The target was an HNH domain-containing protein from Christensenella, possibly a single domain of it, and the binder was a nanobody.

Target sequence: MKKASTKACEISPEVKRAVAERDGGICVVCGRNVGLPEGHYVPRSKLGMGIPENIVCICRECHEKQHARGCGELVRRRMKEYLEEKYPGFPDEDRVYHKYPEELRL

Starting nanobody: QVQLQESGGGLVEAGGSLRLSCLGSGLVSRINRMGWFRQAPGKEREFVASIERYGSSTNYADSVKGRFTISRDNAKNTVYLQMSSLKPEDTAVYYCAGLTYRGILVWGQGTQVTVSS

A model of the two together, with the target as the first chain:
Amino acid sequence: MKKASTKACEISPEVKRAVAERDGGICVVCGRNVGLPEGHYVPRSKLGMGIPENIVCICRECHEKQHARGCGELVRRRMKEYLEEKYPGFPDEDRVYHKYPEELRL
Amino acid sequence: QVQLQESGGGLVEAGGSLRLSCLGSGLVSRINRMGWFRQAPGKEREFVASIERYGSSTNYADSVKGRFTISRDNAKNTVYLQMSSLKPEDTAVYYCAGLTYRGILVWGQGTQVTVSS
Repeated sequence: MKKASTKACEISPEVKRAVAERDGGICVVCGRNVGLPEGHYVPRSKLGMGIPENIVCICRECHEKQHARGCGELVRRRMKEYLEEKYPGFPDEDRVYHKYPEELRL
Repeated sequence: QVQLQESGGGLVEAGGSLRLSCLGSGLVSRINRMGWFRQAPGKEREFVASIERYGSSTNYADSVKGRFTISRDNAKNTVYLQMSSLKPEDTAVYYCAGLTYRGILVWGQGTQVTVSS
């Protein structure tokens, strides 16, 4: 059985389709027509959720750069700017998984 | 800010069906789960059903299992409660609720459902 945090951070097929449609298959970082709906802005390692407000289409090259020393900040900045344009006023803390007490789960 | 607005309530005969809708507006993407509660006169508000915003998890109160179905349309920011085989005991004000990722409940204004015998 998967932990709730793991499930929350996975990108469901429903979300992948929504993100691919939103972004047109274009890498939001470099603009090339090879973006896949798999790019977490807040990374999974920091409990970034698999919701459209945290996911962008990104090509393999830019996705690898996101995690590389030195250039990762620029990639993340562009991803943030794009998501802010799409979802004005969406707070960063809502992109991160927060565990609730069991009695608050519906 | 998230606002929830219910619709679809009304008067129906026992054995009948109704479909409730809950439309979200504002910062609806902050909502992790949506669901329904109900409150009959003189009774406390009780859980009815819930559904994940992104995923397949649903939950139902025992009293409505097999009769009520919760569903969602994320493109319309709407959650539905299909109520079938209605009983007079289902008479209540039905409230839409949303649970944020921060664990805060947001409530709608409610819609009256009355099931006559």

The site spanned the target's helical Glu14, Val15, Glu93 and Asp94, loops around residues 49–53 and 87–91, and the C-terminal tail. Numbering runs sequentially along each chain, without an antibody scheme. Every structure and binding verdict here came from computation, not experiment.

## Round 1

S29Y, in CDR1, ranked far better than the start, which had no reliable placement on the target. The new tyrosine lay against the target's Glu53, Tyr87, Pro88 and Phe90 and hydrogen-bonded to the Pro88 backbone. Its ring probably supplied an anchor that serine was too small to offer. This became the working design.

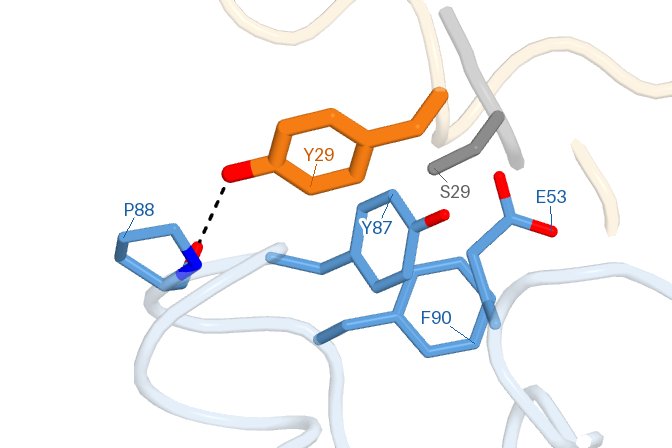
S29Y beside target Glu53, Tyr87, Pro88 and Phe90, with the old side chain gray, the new one orange and target residues blue. Here and below, any dashes link polar atoms that lie close in one sampled model; only those that persist from model to model count as bonds in the text.

## Round 2

G35L+Y101L was far inferior by the score, and the complex became uncertain. Gly35 in CDR1 had only grazed target Leu106, while Tyr101 in CDR3 had rested on the target's Met49, Ile51, Phe90 and Asp94. Losing that broad ring was a plausible cause, though neither replacement was isolated.

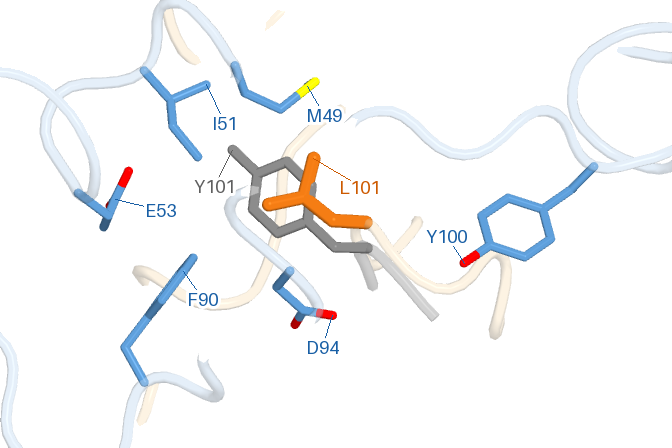
Y101L near target Met49, Ile51, Phe90 and Asp94.

## Round 3

The predicted effect of Y29L+Y54K+G103F was strongly negative, with no dependable pose. Besides the round 1 tyrosine, it removed CDR2's Tyr54 from the target's nonpolar Val15 and Pro52. It also added bulk where CDR3's Gly103 had skimmed target Tyr100 and Leu104. Any of these could have contributed.

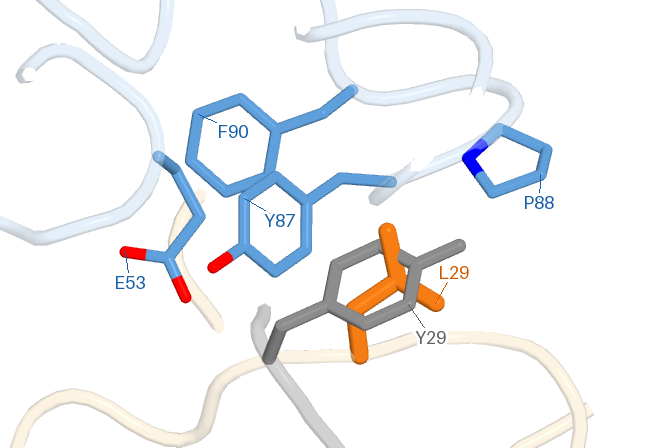
Y29L laid onto the earlier pose, with target Glu53, Tyr87, Pro88 and Phe90.

## Round 4

N32T+G35H+Y54F ranked far worse and could not be placed reliably. The binder's Asn32 had held no lasting contact, Gly35 had made little, and phenylalanine preserved the ring of Tyr54, so the old contacts did not explain the failure.

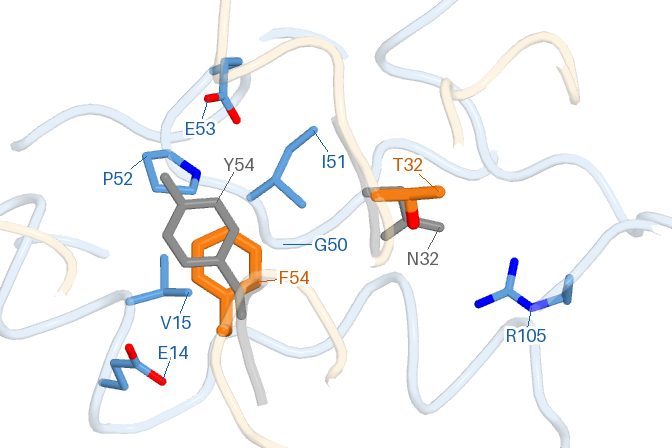
Y54F and N32T laid onto the earlier pose, with target Glu14, Val15, Pro52 and Arg105.

## Round 5

Y29S+N32I+L105A was far inferior by the score, leaving the pose unresolved. Restoring serine undid round 1, which may have been enough. Alanine also shortened CDR3's Leu105, previously in contact with target Leu106.

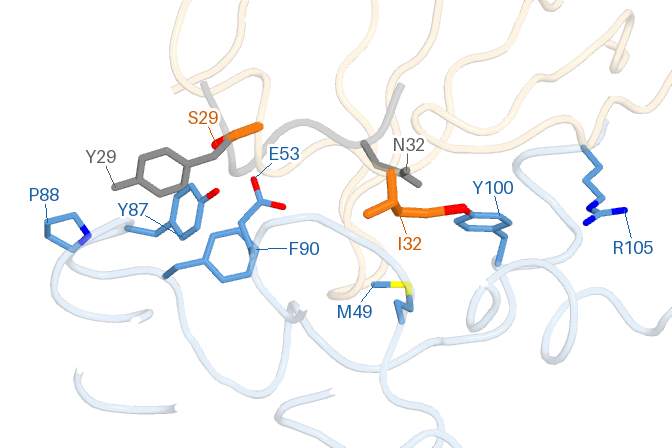
Y29S and N32I with target Tyr87, Pro88, Phe90 and Tyr100.

## Round 6

For Y29L+L99F+R102S, the predicted effect was sharply negative, and no trustworthy complex emerged. The binder gave up Tyr29 and Arg102, whose positive charge had formed salt bridges with target Glu93 and Asp94. Leu99, which had touched target Leu106, changed too, so the causes were inseparable.

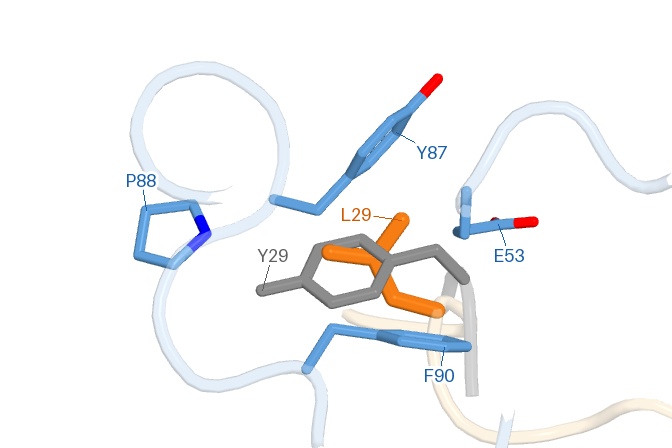
Y29L beside target Glu53, Tyr87, Pro88 and Phe90.

## Round 7

E52F, in CDR2, ranked far worse and lost the defined pose. The glutamate had made no persistent target contact, so no broken interaction accounted for this.

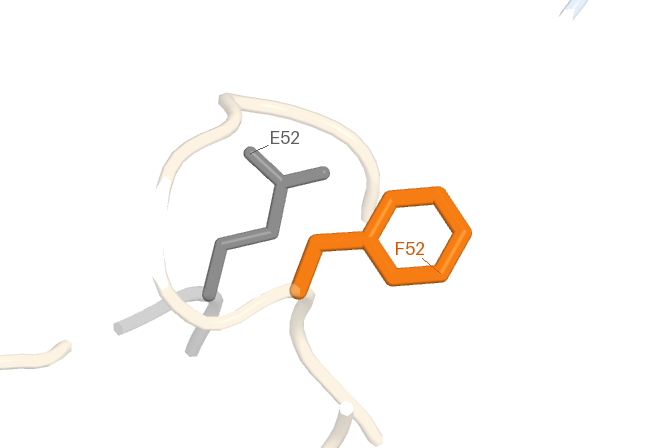
E52F, with no target residue close enough to draw.

## Round 8

Y101D was far inferior by the score, again without a credible placement. It swapped a ring resting on target Met49, Ile51 and Phe90 for a short acid near target Asp94. Lost nonpolar contact, consistent with round 2, was a likely reason, perhaps compounded by repulsion.

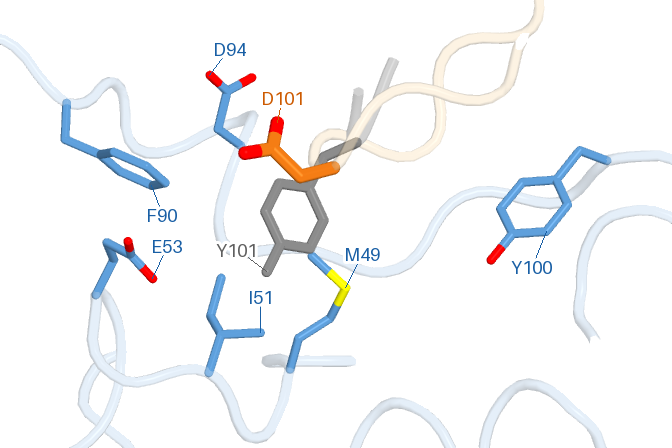
Y101D among target Met49, Ile51, Phe90 and Asp94.

## Round 9

Y54F alone ranked worse. Phenylalanine kept the contacts with target Val15 and Pro52 and added Glu14. The missing hydroxyl apparently mattered, although the contacts did not show why.

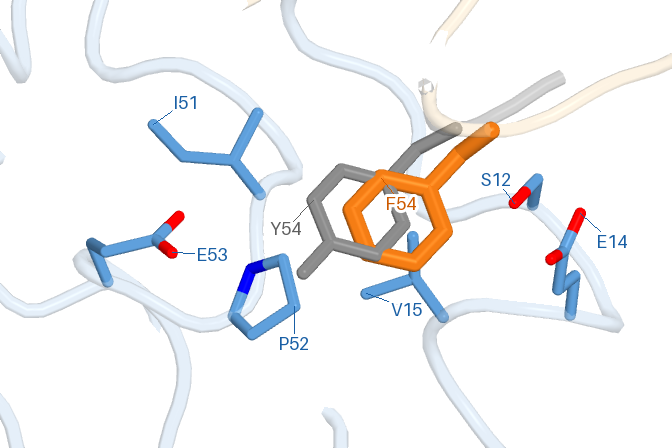
Y54F beside target Glu14, Val15 and Pro52.

## Round 10

The predicted effect of G55A, in CDR2, was roughly neutral. The glycine's backbone hydrogen bond to target Glu14 disappeared, suggesting that it contributed little. The working design kept glycine.

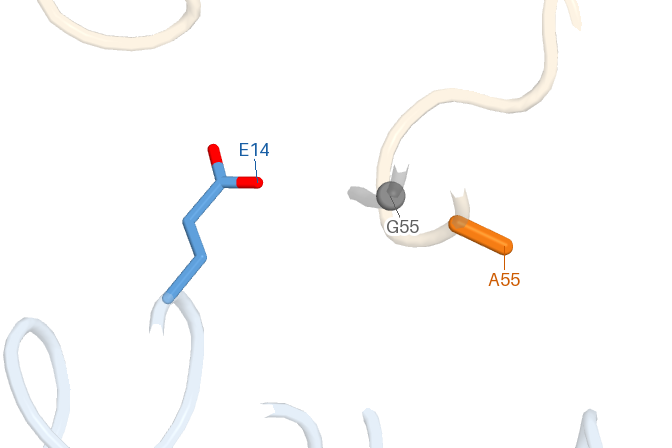
G55A near target Glu14.

## Round 11

R30L+E52F+L99W was far superior by the score and became the working design. Leu30 settled against target Phe90, which arginine had only brushed. Trp99 extended the old Leu106 contact to the target's Tyr100 and Leu104, hydrogen-bonding to the Leu104 backbone. The binder's Tyr101 left target Met49 and Ile51 and hydrogen-bonded to Asp94.

Broader nonpolar contact may explain the gain, but no single replacement could be credited. Phe52, harmful alone in round 7, still lacked a stable target partner.

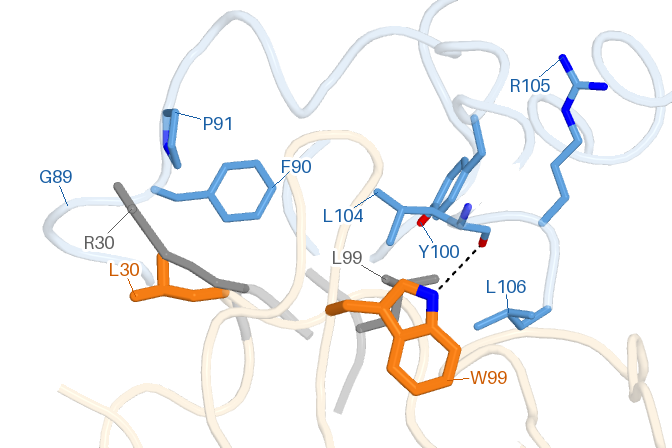
L99W and R30L with target Phe90, Tyr100, Leu104 and Leu106.

## Round 12

Y54R+N59R+Y101M ranked far worse, and the placement became unreliable. Two binder rings went: Tyr54 from target Val15, Ile51 and Pro52, and Tyr101 from target Asp94, His98 and Tyr100. CDR2's Asn59, which had hydrogen-bonded to the target's Leu106 backbone, was also replaced, so the cause stayed ambiguous.

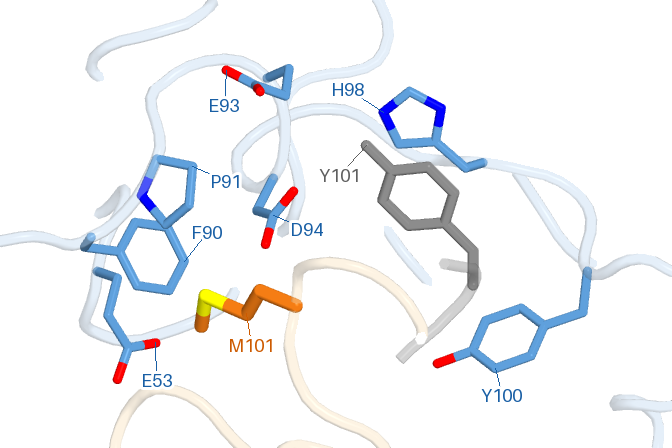
Y101M laid onto the earlier pose, with target Asp94, His98 and Tyr100.

## Round 13

The predicted effect of I31L+R33A, in CDR1, was positive, and both were carried forward. Position 31 had no regular target contact before or after. Arg33 had hydrogen-bonded to the target's Leu106 backbone, whereas Ala33 met Leu104 in a shifted pose. The binder's Phe47 and Ser50 engaged target Glu103, and Phe52 reached Leu104. The smaller side chain may have let the tail reseat, though it was not tested alone.

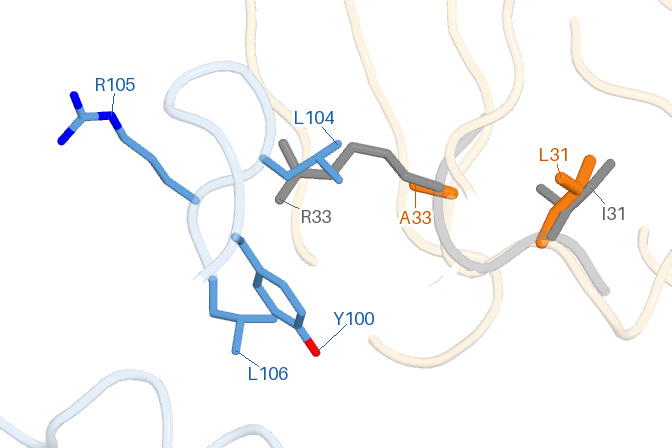
R33A and I31L with target Tyr100, Leu104, Arg105 and Leu106.

## Round 14

G103Y was far inferior by the score. The glycine had lightly touched target Pro101, and tyrosine made only glancing contact with Leu104. The pose moved, separating the binder's Ala33 from target Leu104 and its Phe47 and Ser50 from target Glu103. The bulk seemingly disturbed the tail's fit.

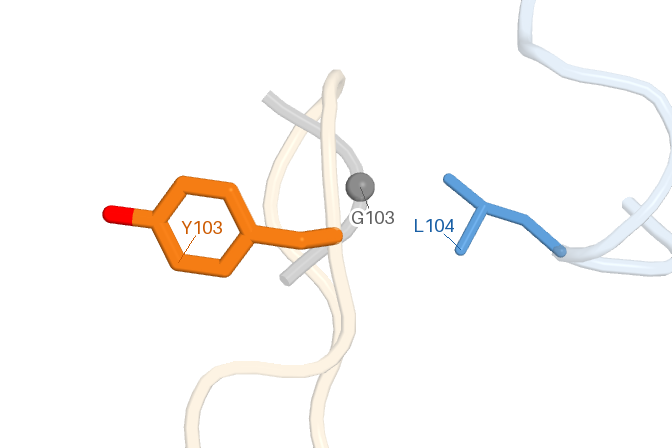
G103Y near target Leu104, with the old binder laid onto the new pose.

## Round 15

Y29D ranked worse. Of the tyrosine's partners, aspartate retained packing only with target Tyr87, lost the Pro88 hydrogen bond and brought a like charge close to target Glu53. As with serine, the absent ring probably mattered.

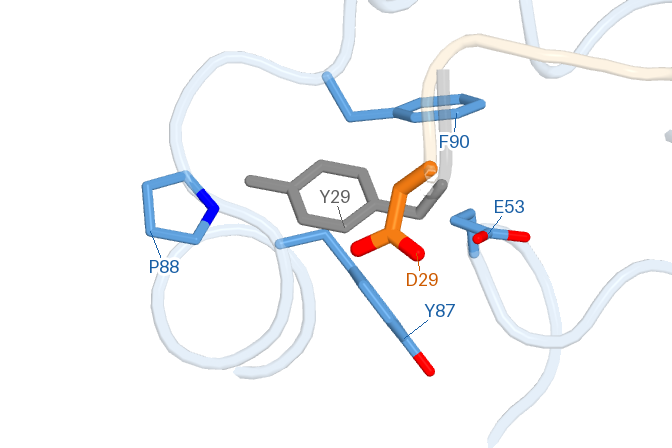
Y29D beside target Glu53, Tyr87, Pro88 and Phe90.

## Round 16

F52W+S57L, in CDR2, had a strongly negative predicted effect. Phe52 had lain against the target's Tyr100, Leu104, Arg105 and Leu106. Tryptophan traded Leu104 and Arg105 for Ala8 and Met49, while Leu57 lost serine's contact with Leu106. The pose shifted and the same tail contacts broke as in round 14, perhaps through crowding by either residue.

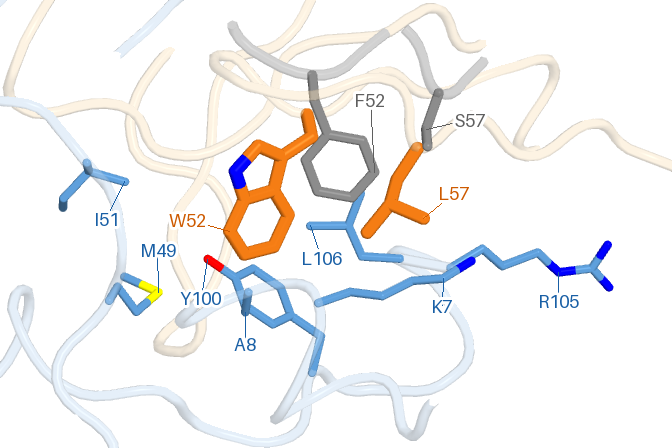
F52W and S57L with target Ala8, Met49, Tyr100 and Leu106.

## Round 17

S57I by itself ranked far worse. Isoleucine also lost target Leu106, and the pose shifted away from the same Leu104 and Glu103 contacts. Together with round 16, this suggested that position 57 suited a small or polar residue.

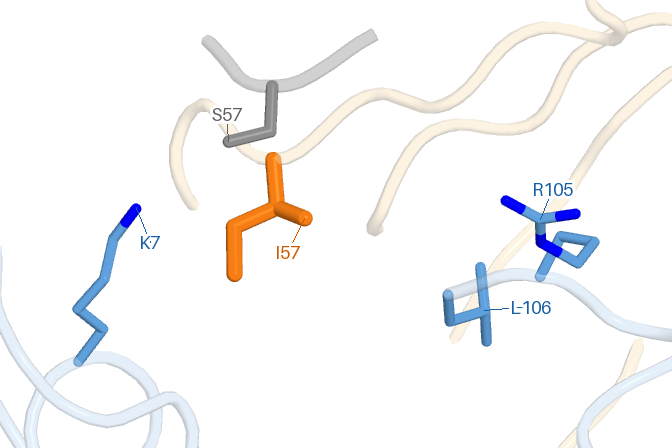
S57I near target Lys7, Arg105 and Leu106.

## Round 18

L30G+R102Y was far inferior by the score and yielded no convincing pose. Glycine removed the side chain contacting target Phe90, and tyrosine removed the positive charge beside target Asp94 and His98. Either loss could have been responsible.

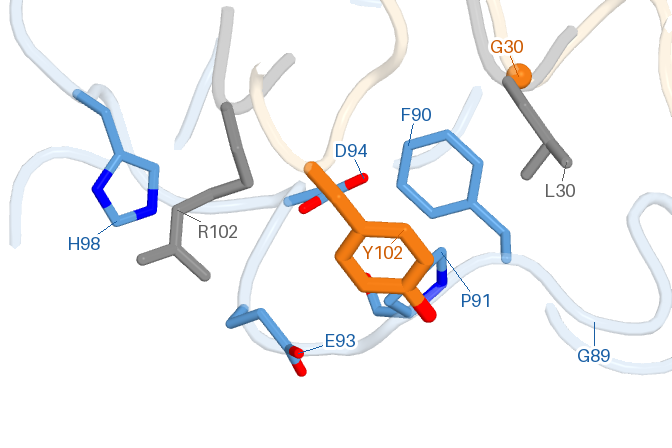
R102Y and L30G laid onto the earlier pose, with target Phe90, Asp94 and His98.

## The resulting design

The round 13 design, S29Y+R30L+I31L+R33A+E52F+L99W, was the best overall. It ranked far better than the start and had a confidently predicted interface.

Final nanobody: QVQLQESGGGLVEAGGSLRLSCLGSGLVYLLNAMGWFRQAPGKEREFVASIFRYGSSTNYADSVKGRFTISRDNAKNTVYLQMSSLKPEDTAVYYCAGWTYRGILVWGQGTQVTVSS

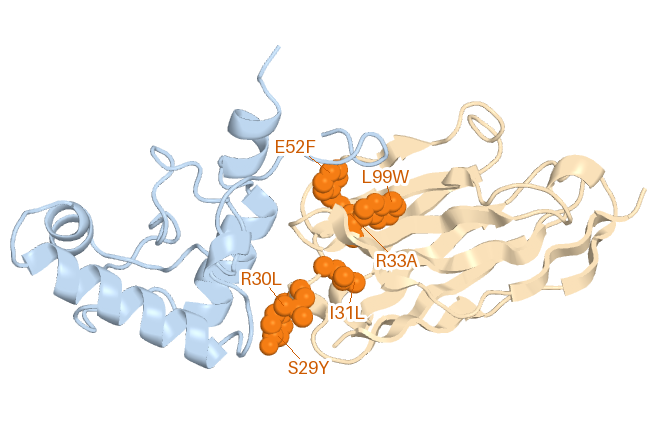
The final complex, with the target pale blue, the binder pale orange and side chains that differ from the start as orange spheres.

## What the predictions favored

Single replacements supported three binder tyrosines: Tyr29 against target Glu53, Tyr87, Pro88 and Phe90; Tyr54 against Glu14, Val15 and Pro52; and Tyr101 against Met49, Ile51, Phe90 and Asp94.

Along the target's tail, the favored binder combined large nonpolar Phe52 and Trp99 with small Ala33 and Ser57, while Ser50 and Asn59 hydrogen-bonded to the tail's backbone. Elsewhere, its Leu30 met target Phe90 and its Arg102 lay by Asp94. Apart from Ser57, these had no individual support.

The binder's Arg53 and Arg72, never varied, formed salt bridges with target Glu53 and Glu14, respectively.

The predictions argued against acids at binder positions 29 and 101, removing the Tyr54 hydroxyl, and adding bulk at 57 or 103. Phe52 belonged only with its accompanying replacements, having ranked far worse when introduced alone.